Q: What is the target?

A: It is Cas2, a CRISPR-associated endoribonuclease from Actinomycetota.

Q: Here is the target sequence: MSLDDVRRYLIAYDVSDDVRRTRVAKKLESYGDRVQYSVFVVDARPAKILRLRAELTDMINQGTDSILFCDLGTLRERASRSLDVIGQGRPITGHGPAIL

And here is the starting design, a 93-residue minibinder: SYIENEVKMLKKKIRKLIKEATKEAKKVKKKKSKKFLKQIKIQEKNFKEVLKIELTEETLEKAYDAAYDVKEALSDTLNEAKEQKAAEAAANN

Backbone model:
Amino acid sequence: MSLDDVRRYLIAYDVSDDVRRTRVAKKLESYGDRVQYSVFVVDARPAKILRLRAELTDMINQGTDSILFCDLGTLRERASRSLDVIGQGRPITGHGPAIL
Amino acid sequence: SYIENEVKMLKKKIRKLIKEATKEAKKVKKKKSKKFLKQIKIQEKNFKEVLKIELTEETLEKAYDAAYDVKEALSDTLNEAKEQKAAEAAANN
């Protein structure tokens, strides 16, 4: 078992300010792929995801904004799941313009 | 299998990143451009080694990890080239 394995994260944000929201999205684009309007998938080792969390924390208003991080697991963990995706292969979202 | 598909998709992303990073590397001043292109060439060599890994149940994770590292290095080079381009544009105002 390696605690430094690459993990997949689903990251969703709720940021009402247009300037901050654009900065958050641009940062996430440098780390991963947009799968919904305000939802990204990032594959990263733990150190890199900690860095992303720190960067996003510095960009948002702690009193009004929120960012959800959902750990979808390592490649092996995802391969062993019995969950299927209906539609375009998105792991947790319904139909939409996302490719995972 | 699921893992085989993930390796295949990662290889596809690497090919796309090589093209994209090369394009962006050529947009900066010659000295930095040469440095970025050299970095990309190193990762093309590493990618060739990844492609030599026969995909078996015992090698799939090794192939995935090696491919992921190539993808990461190329993504970093791409982002650095974009940042360098922006810095050069700001210096020219």
């Amino acid at each position: 078992m390696s605690l430094d394995d690459v993990r997949r994260y689903l990251i969703a944000y709720d940021v009402s300010d247009d300037v901050r929201r654009t900065r958050v999205a641009k940062k996430l684009e440098s780390y991963g792929d947009r799968v919904q309007y305000s939802v990204f998938v990032v594959d990263a080792r733990p150190a890199k995801i900690l860095r992303l969390r720190a960067e996003l924390t510095d960009m948002i208003n702690q009193g009004t904004d929120s960012i959800l991080f959902c750990d979808l697991g390592t490649l092996r963990e995802r391969a062993s799941r019995s969950l299927d995706v209906i539609g375009q292969g998105r792991p947790i979202t319904g139909h939409g313009p996302a490719i995972l | 299998s699921y893992i085989e598909n993930e390796v295949k998709m990662l290889k596809k992303k690497i090919r796309k990143l090589i093209k994209e990073a090369t394009k962006e590397a050529k947009k900066v001043k010659k000295k930095k451009s040469k440095k970025f292109l050299k970095q990309i060439k190193i990762q093309e060599k590493n990618f060739k080694e990844v492609l030599k890994i026969e995909l078996t149940e015992e090698t799939l994770e090794k192939a995935y990890d090696a491919a992921y590292d190539v993808k990461e290095a190329l993504s970093d080079t791409l982002n650095e080239a974009k940042e360098q381009k922006a810095a050069e544009a700001a210096a020219n105002n």

Where does it sit?

A: Its first and third helices lie across a largely charged site. The target presents basic Arg8, Arg45, Lys48, Arg76 and Arg78, acidic Asp5, Asp33 and Asp43, polar Ser30, and nonpolar Val6, Ala44, Leu75 and Ala79. All structures, and all verdicts on whether binding rises, falls or holds, are computed rather than measured. Each trial is compared with the baseline, the best design so far.

Q: Does the D65R substitution tend to improve or spoil binding?

A: Neither, by prediction, so Asp65 stays. On binder helix 3, it has no lasting target contact. Arginine forms a salt bridge with target Asp5 but also approaches target Arg45, so attraction and repulsion may cancel.

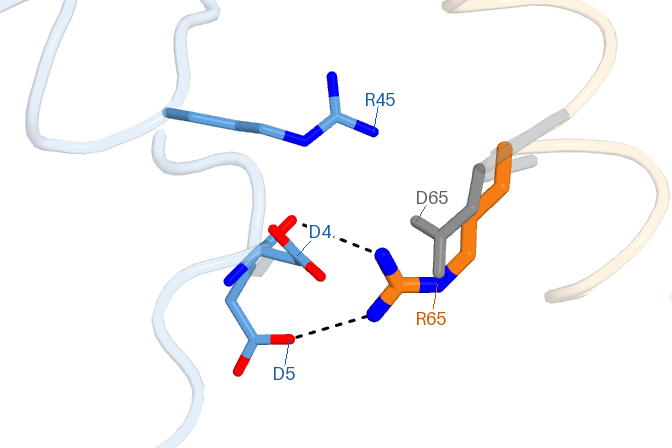
D65R, with the old side chain gray, the new one orange, and target Asp4, Asp5 and Arg45 blue. These views use one predicted model apiece and draw its polar contacts as dashes; the discussion ignores those that don't recur across predictions.

Q: Is Y2M a gain or a loss?

A: A large predicted loss. Binder Tyr2, on helix 1, rests against target Leu75, Arg78 and Ala79 and hydrogen-bonds to Arg78. The methionine variant cannot be placed reliably, but a flexible chain probably replaces neither the flat ring nor its hydroxyl.

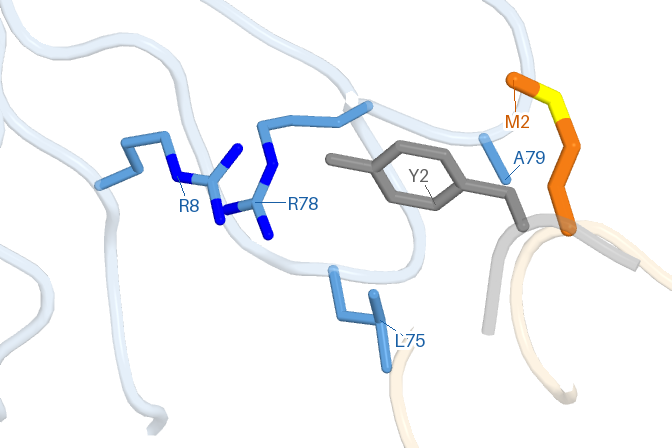
Y2M beside target Arg8, Leu75, Arg78 and Ala79.

Q: Will the target be bound less tightly after Y68V?

A: Yes, far less tightly, as modelled. Binder Tyr68, on helix 3, covers target Val6, Asp43 and Arg45 and hydrogen-bonds to the Asp43 backbone. The variant's position is uncertain, though valine is plausibly too short to span that patch.

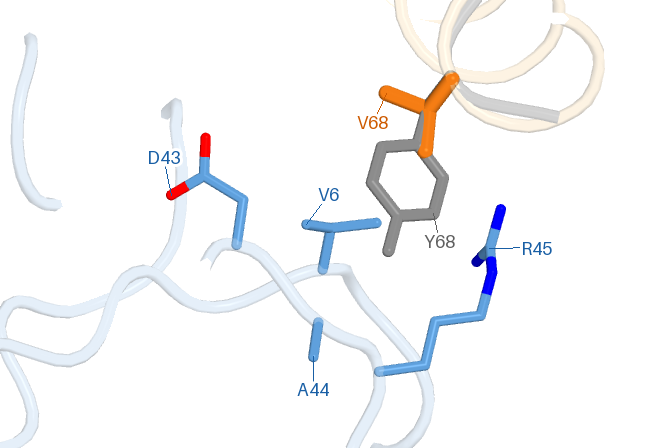
Y68V laid onto the earlier design's pose, with target Val6, Asp43, Ala44 and Arg45.

Q: Would E6D with E61I make the binder better?

A: Probably not; it is predicted to be far worse. Binder Glu6, on helix 1, pairs with target Arg8 and Arg78 and touches Leu75, while binder Glu61, on helix 3, pairs with target Arg76. No dependable arrangement emerges for the variant. Shortening one acid and removing the other may disrupt those salt bridges, but their effects cannot be separated.

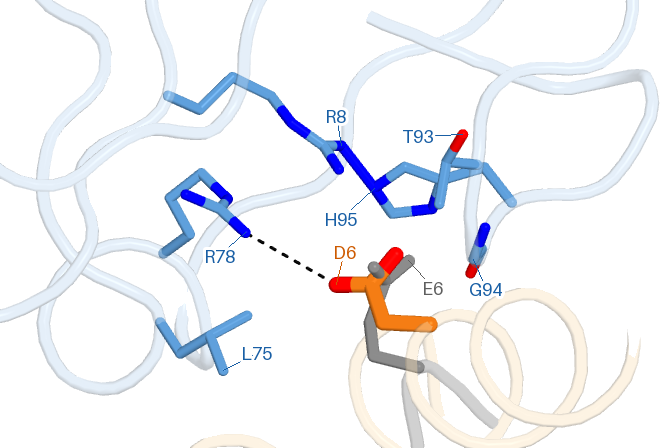
E6D near target Arg8, Leu75 and Arg78.

Q: Rate E72D as positive, negative or null for affinity.

A: Strongly positive, by prediction, and it becomes the baseline. Binder Glu72, on helix 3, lies against target Lys48 and forms a salt bridge with it. Aspartate keeps the bridge without the packing. The shorter chain may give up less freedom on pairing, though the contacts alone do not explain so large a gain.

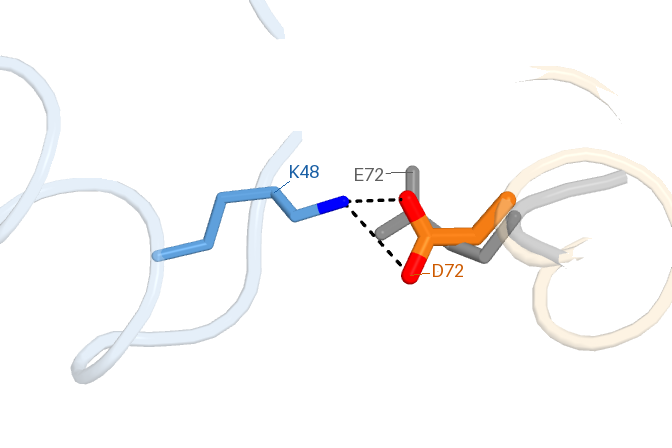
E72D beside target Lys48.

Q: What's the likely effect of D65Y?

A: A gain in binding is expected, and Tyr65 is carried forward. In this baseline, binder Asp65 only grazes target Arg45. Tyrosine lies against target Asp5 and Val6 and hydrogen-bonds to the Val6 backbone, so it seems to engage a loop that aspartate misses. Elsewhere, binder Glu6 regains its salt bridge with target Arg78.

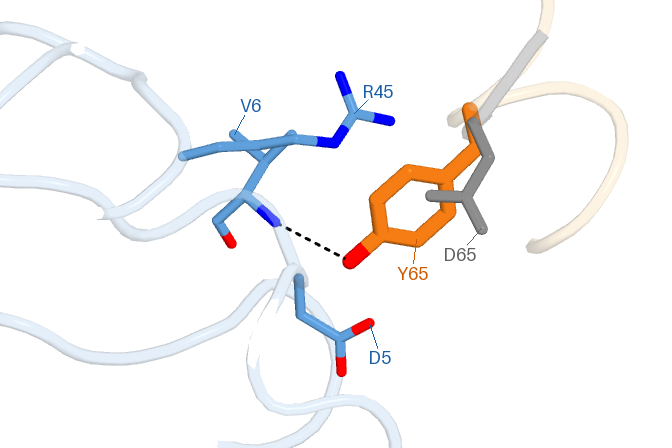
D65Y with target Asp5, Val6 and Arg45.

Q: Does E6R with N79S tend to improve or spoil binding?

A: It spoils predicted binding badly. Binder Arg6 pairs with target Asp43 but faces Arg8 and Arg78, the positive charges that glutamate attracts. On helix 3, binder Asn79 touches target Ser30 and hydrogen-bonds to its backbone, whereas serine hardly reaches it. Binder Tyr65 also loses its backbone hydrogen bond. Repulsion is a plausible cause, though neither substitution is tested alone.

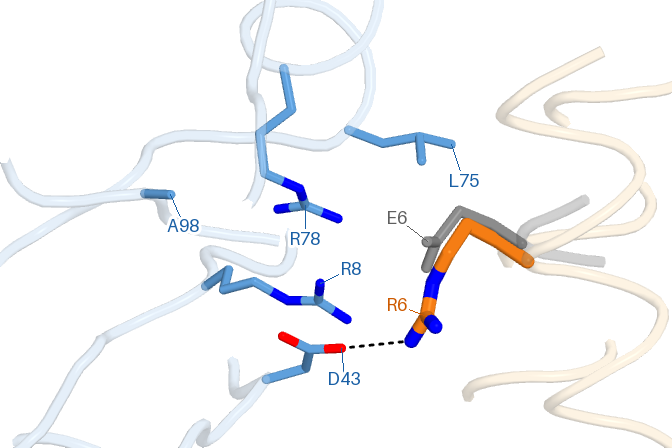
E6R among target Arg8, Asp43, Leu75 and Arg78.

Q: Is Y68F with K71H a gain or a loss?

A: A computed gain, and both join the baseline. Binder Phe68 gives up the hydrogen bond to the target Asp43 backbone, keeps contact with Val6 and Asp43, and adds Arg45. Nearby on helix 3, Lys71 skims target Asp43, while histidine has no consistent partner. Binder Tyr65 shifts its hydrogen bond from target Val6 to Asp5. The hydroxyl at 68 appears dispensable, but the credit belongs to the pair.

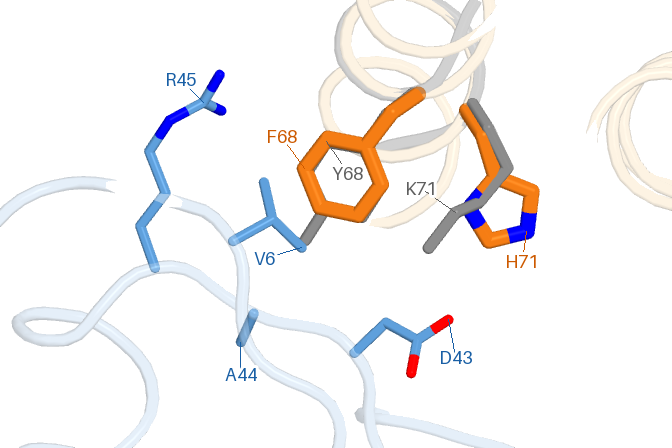
Y68F and K71H with target Val6, Asp43, Ala44 and Arg45.

Q: Will the target be bound less tightly after Y64F with F68Y?

A: Yes, less tightly, by prediction. Binder position 64, on helix 3, touches target Leu75 with either ring. Binder Tyr68 keeps phenylalanine's contacts and restores the hydrogen bond to the target Asp43 backbone. The contacts do not explain the loss, and an extra hydrogen bond evidently guarantees no gain.

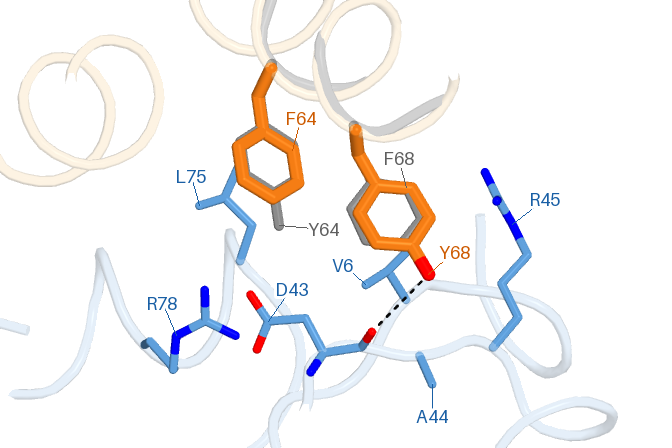
F68Y and Y64F with target Val6, Asp43, Arg45 and Leu75.

Q: Would K13L make the binder better?

A: Probably not; its modelled binding is far worse. Binder Lys13, on helix 1, forms a salt bridge with target Asp33, while uncharged leucine finds no stable contact. Binder Glu6 also loses its hold on target Leu75 and Arg78, suggesting that the lysine helps seat the helix.

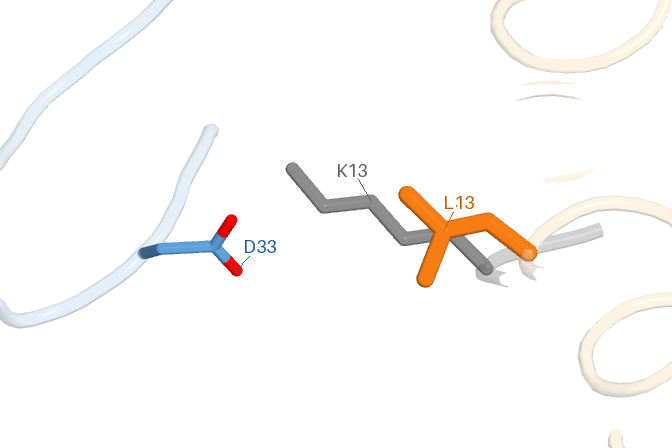
K13L beside target Asp33.

Q: Rate Y65R as positive, negative or null for affinity.

A: Strongly negative, as computed. Binder Tyr65 covers target Asp5 and Val6 and hydrogen-bonds to Asp5, whereas arginine merely brushes target Met1. A positive charge apparently cannot replace the ring's fit, even near an acid.

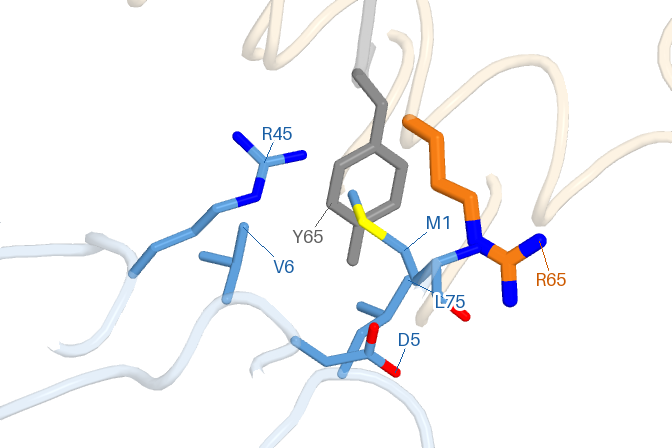
Y65R with target Met1, Asp5, Val6 and Arg45.

Q: What's the likely effect of D76P with N79M?

A: A large loss in binding is expected. Binder Asp76, on helix 3, pairs with target Lys48; proline loses that salt bridge and may distort the helix. Binder Met79 still touches target Ser30 but lacks asparagine's hydrogen bond to its backbone. Binder Tyr65 also switches its hydrogen bond from target Asp5 back to Val6. Either substitution could be responsible.

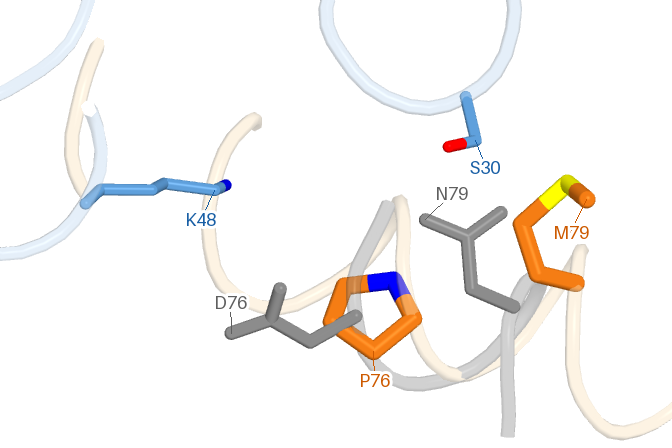
N79M and D76P with target Ser30 and Lys48.

Q: Does Y2F with I3Y tend to improve or spoil binding?

A: It is predicted to spoil it severely. In this baseline, binder Tyr2 hydrogen-bonds to target Arg8 and Arg78. Phenylalanine sits against target Leu75, Arg78 and Ala79 without those bonds. Binder position 3 touches target Leu75 and Ala79 as either residue. The missing hydroxyl may matter, as may the extra bulk next door.

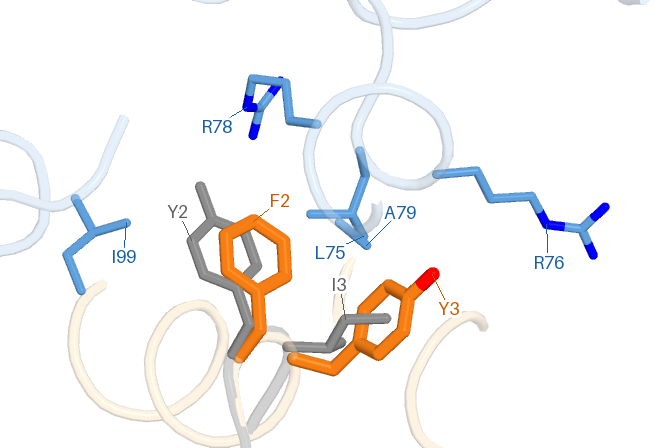
Y2F and I3Y, with the old binder laid onto the new pose, near target Leu75, Arg78 and Ala79.

Q: Is Y64W a gain or a loss?

A: A wash in the predictions, so Tyr64 stays. Tryptophan keeps the contact with target Leu75 and also reaches Val6. There seems to be room for a larger ring but little reward for it.

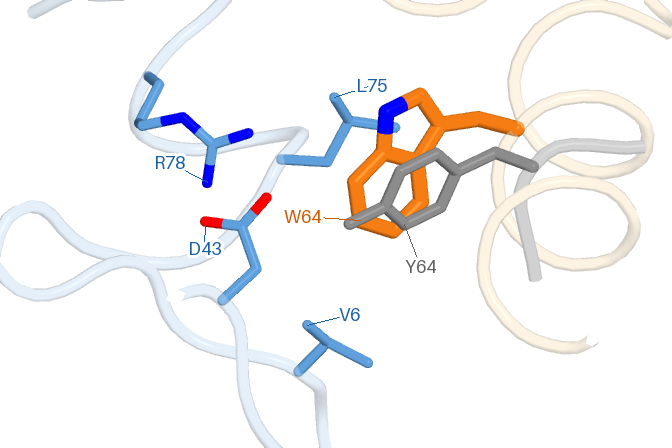
Y64W with target Val6, Asp43, Leu75 and Arg78.

Q: Will the target be bound less tightly after Y2W with D69E?

A: Yes, far less tightly, as modelled. Binder Trp2 lies against target Leu75, Arg78 and Ala79 without tyrosine's hydrogen bonds, while either acid at 69, on helix 3, pairs with target Arg45. Binder Lys13, Phe68 and Asp72 gain contacts, but Ile3 loses its packing and Asn79 its hydrogen bond. The bulky indole may shift the binder, though D69E could contribute.

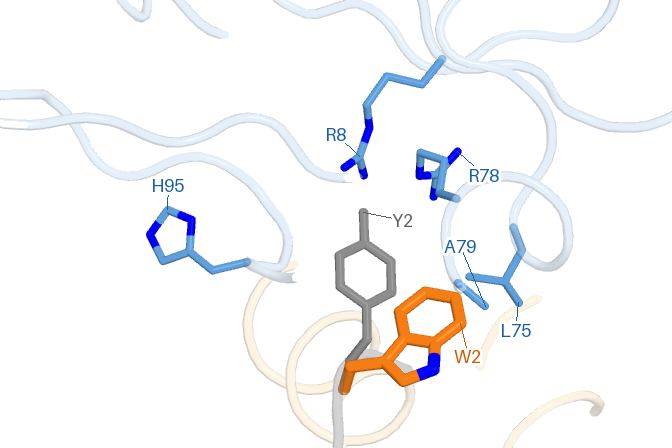
Y2W with target Arg8, Leu75, Arg78, Ala79 and His95.

Q: Would Y65S make the binder better?

A: Probably not; predicted binding is far worse. Serine hydrogen-bonds to target Arg45 but gives up tyrosine's contacts with Asp5 and Val6, and binder Glu6 loses its bridge to target Arg78. Serine is presumably too small to cover the loop.

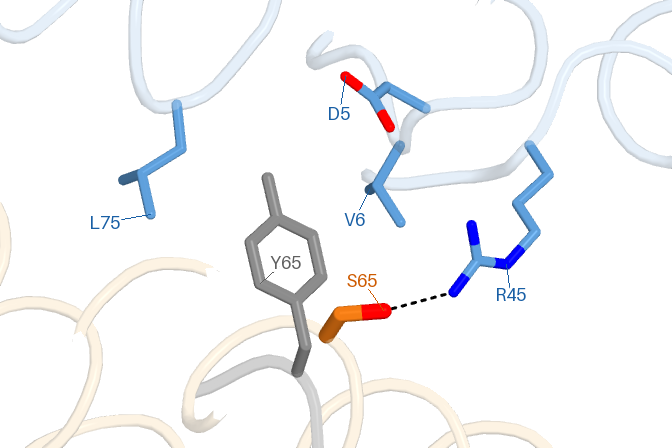
Y65S with target Asp5, Val6, Arg45 and Leu75.

Q: Rate D76E as positive, negative or null for affinity.

A: Null, by prediction, so Asp76 stays. Glutamate keeps the salt bridge with target Lys48 and adds one with Arg51. The cost of ordering a longer side chain may offset the added attraction.

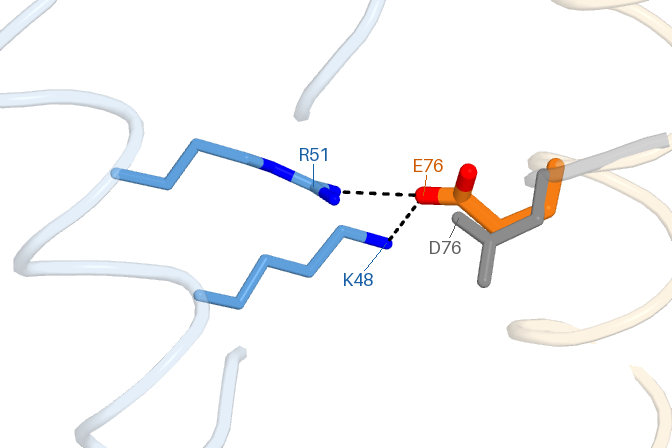
D76E with target Lys48 and Arg51.

Q: What's the likely effect of Y2W with E61A?

A: A large loss in computed binding. Binder Trp2 touches target Leu75 and Ala79 but lacks tyrosine's hydrogen bonds to Arg8 and Arg78. Binder Ala61 loses glutamate's packing and salt bridge with target Arg76, and binder Ile3 slips off target Ala79. Both substitutions remove polar contacts, so both may contribute.

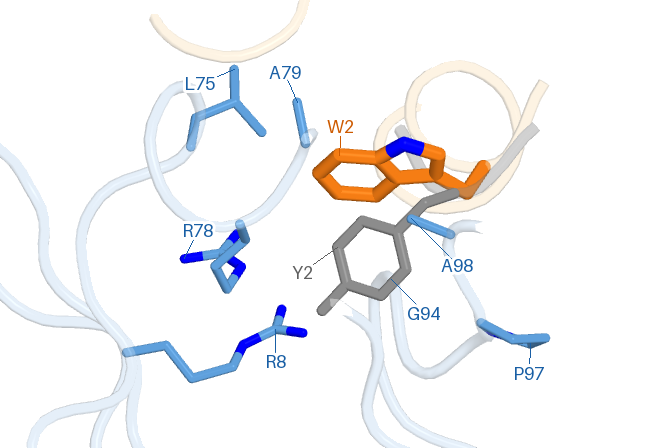
Y2W with target Arg8, Leu75, Arg78, Ala79 and Pro97.

Q: Which design ranks best overall?

A: The one carrying D65Y, Y68F, K71H and E72D. It is predicted to bind far better than the start, with a confidently modelled interface. Its sequence is: SYIENEVKMLKKKIRKLIKEATKEAKKVKKKKSKKFLKQIKIQEKNFKEVLKIELTEETLEKAYYAAFDVHDALSDTLNEAKEQKAAEAAANN

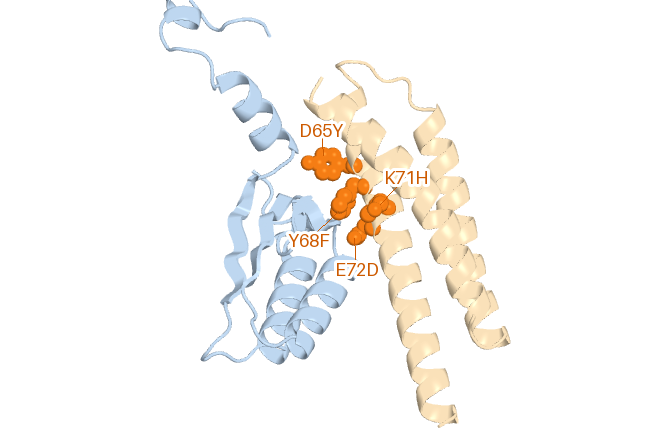
The whole final complex, with the target pale blue, the binder pale orange, and side chains that differ from the start as orange spheres.

Q: What does this target want from a binder?

A: The predictions favor aromatic packing surrounded by matched charges. On binder helix 1, that means Tyr2 and Glu6 facing target Arg8 and Arg78, Ile3 against target Leu75 and Ala79, and Lys13 paired with target Asp33.

On helix 3, they favor rings: tyrosine or tryptophan at 64 against target Leu75, tyrosine at 65 over target Asp5 and Val6, and phenylalanine at 68, introduced alongside His71, over target Val6, Asp43 and Arg45. Binder acids at 61 and 69 meet target Arg76 and Arg45, while target Lys48 is best served by aspartate at 72 and either acid at 76. Binder Asn79 reaches the target Ser30 backbone. Support for binder positions 3, 6, 61, 69 and 79 is less direct, since they change only in pairs.

The predictions argue against methionine at 2, leucine at 13, arginine or serine at 65 and valine at 68, and more tentatively against other rings at 2, a positive charge at 6 and proline at 76.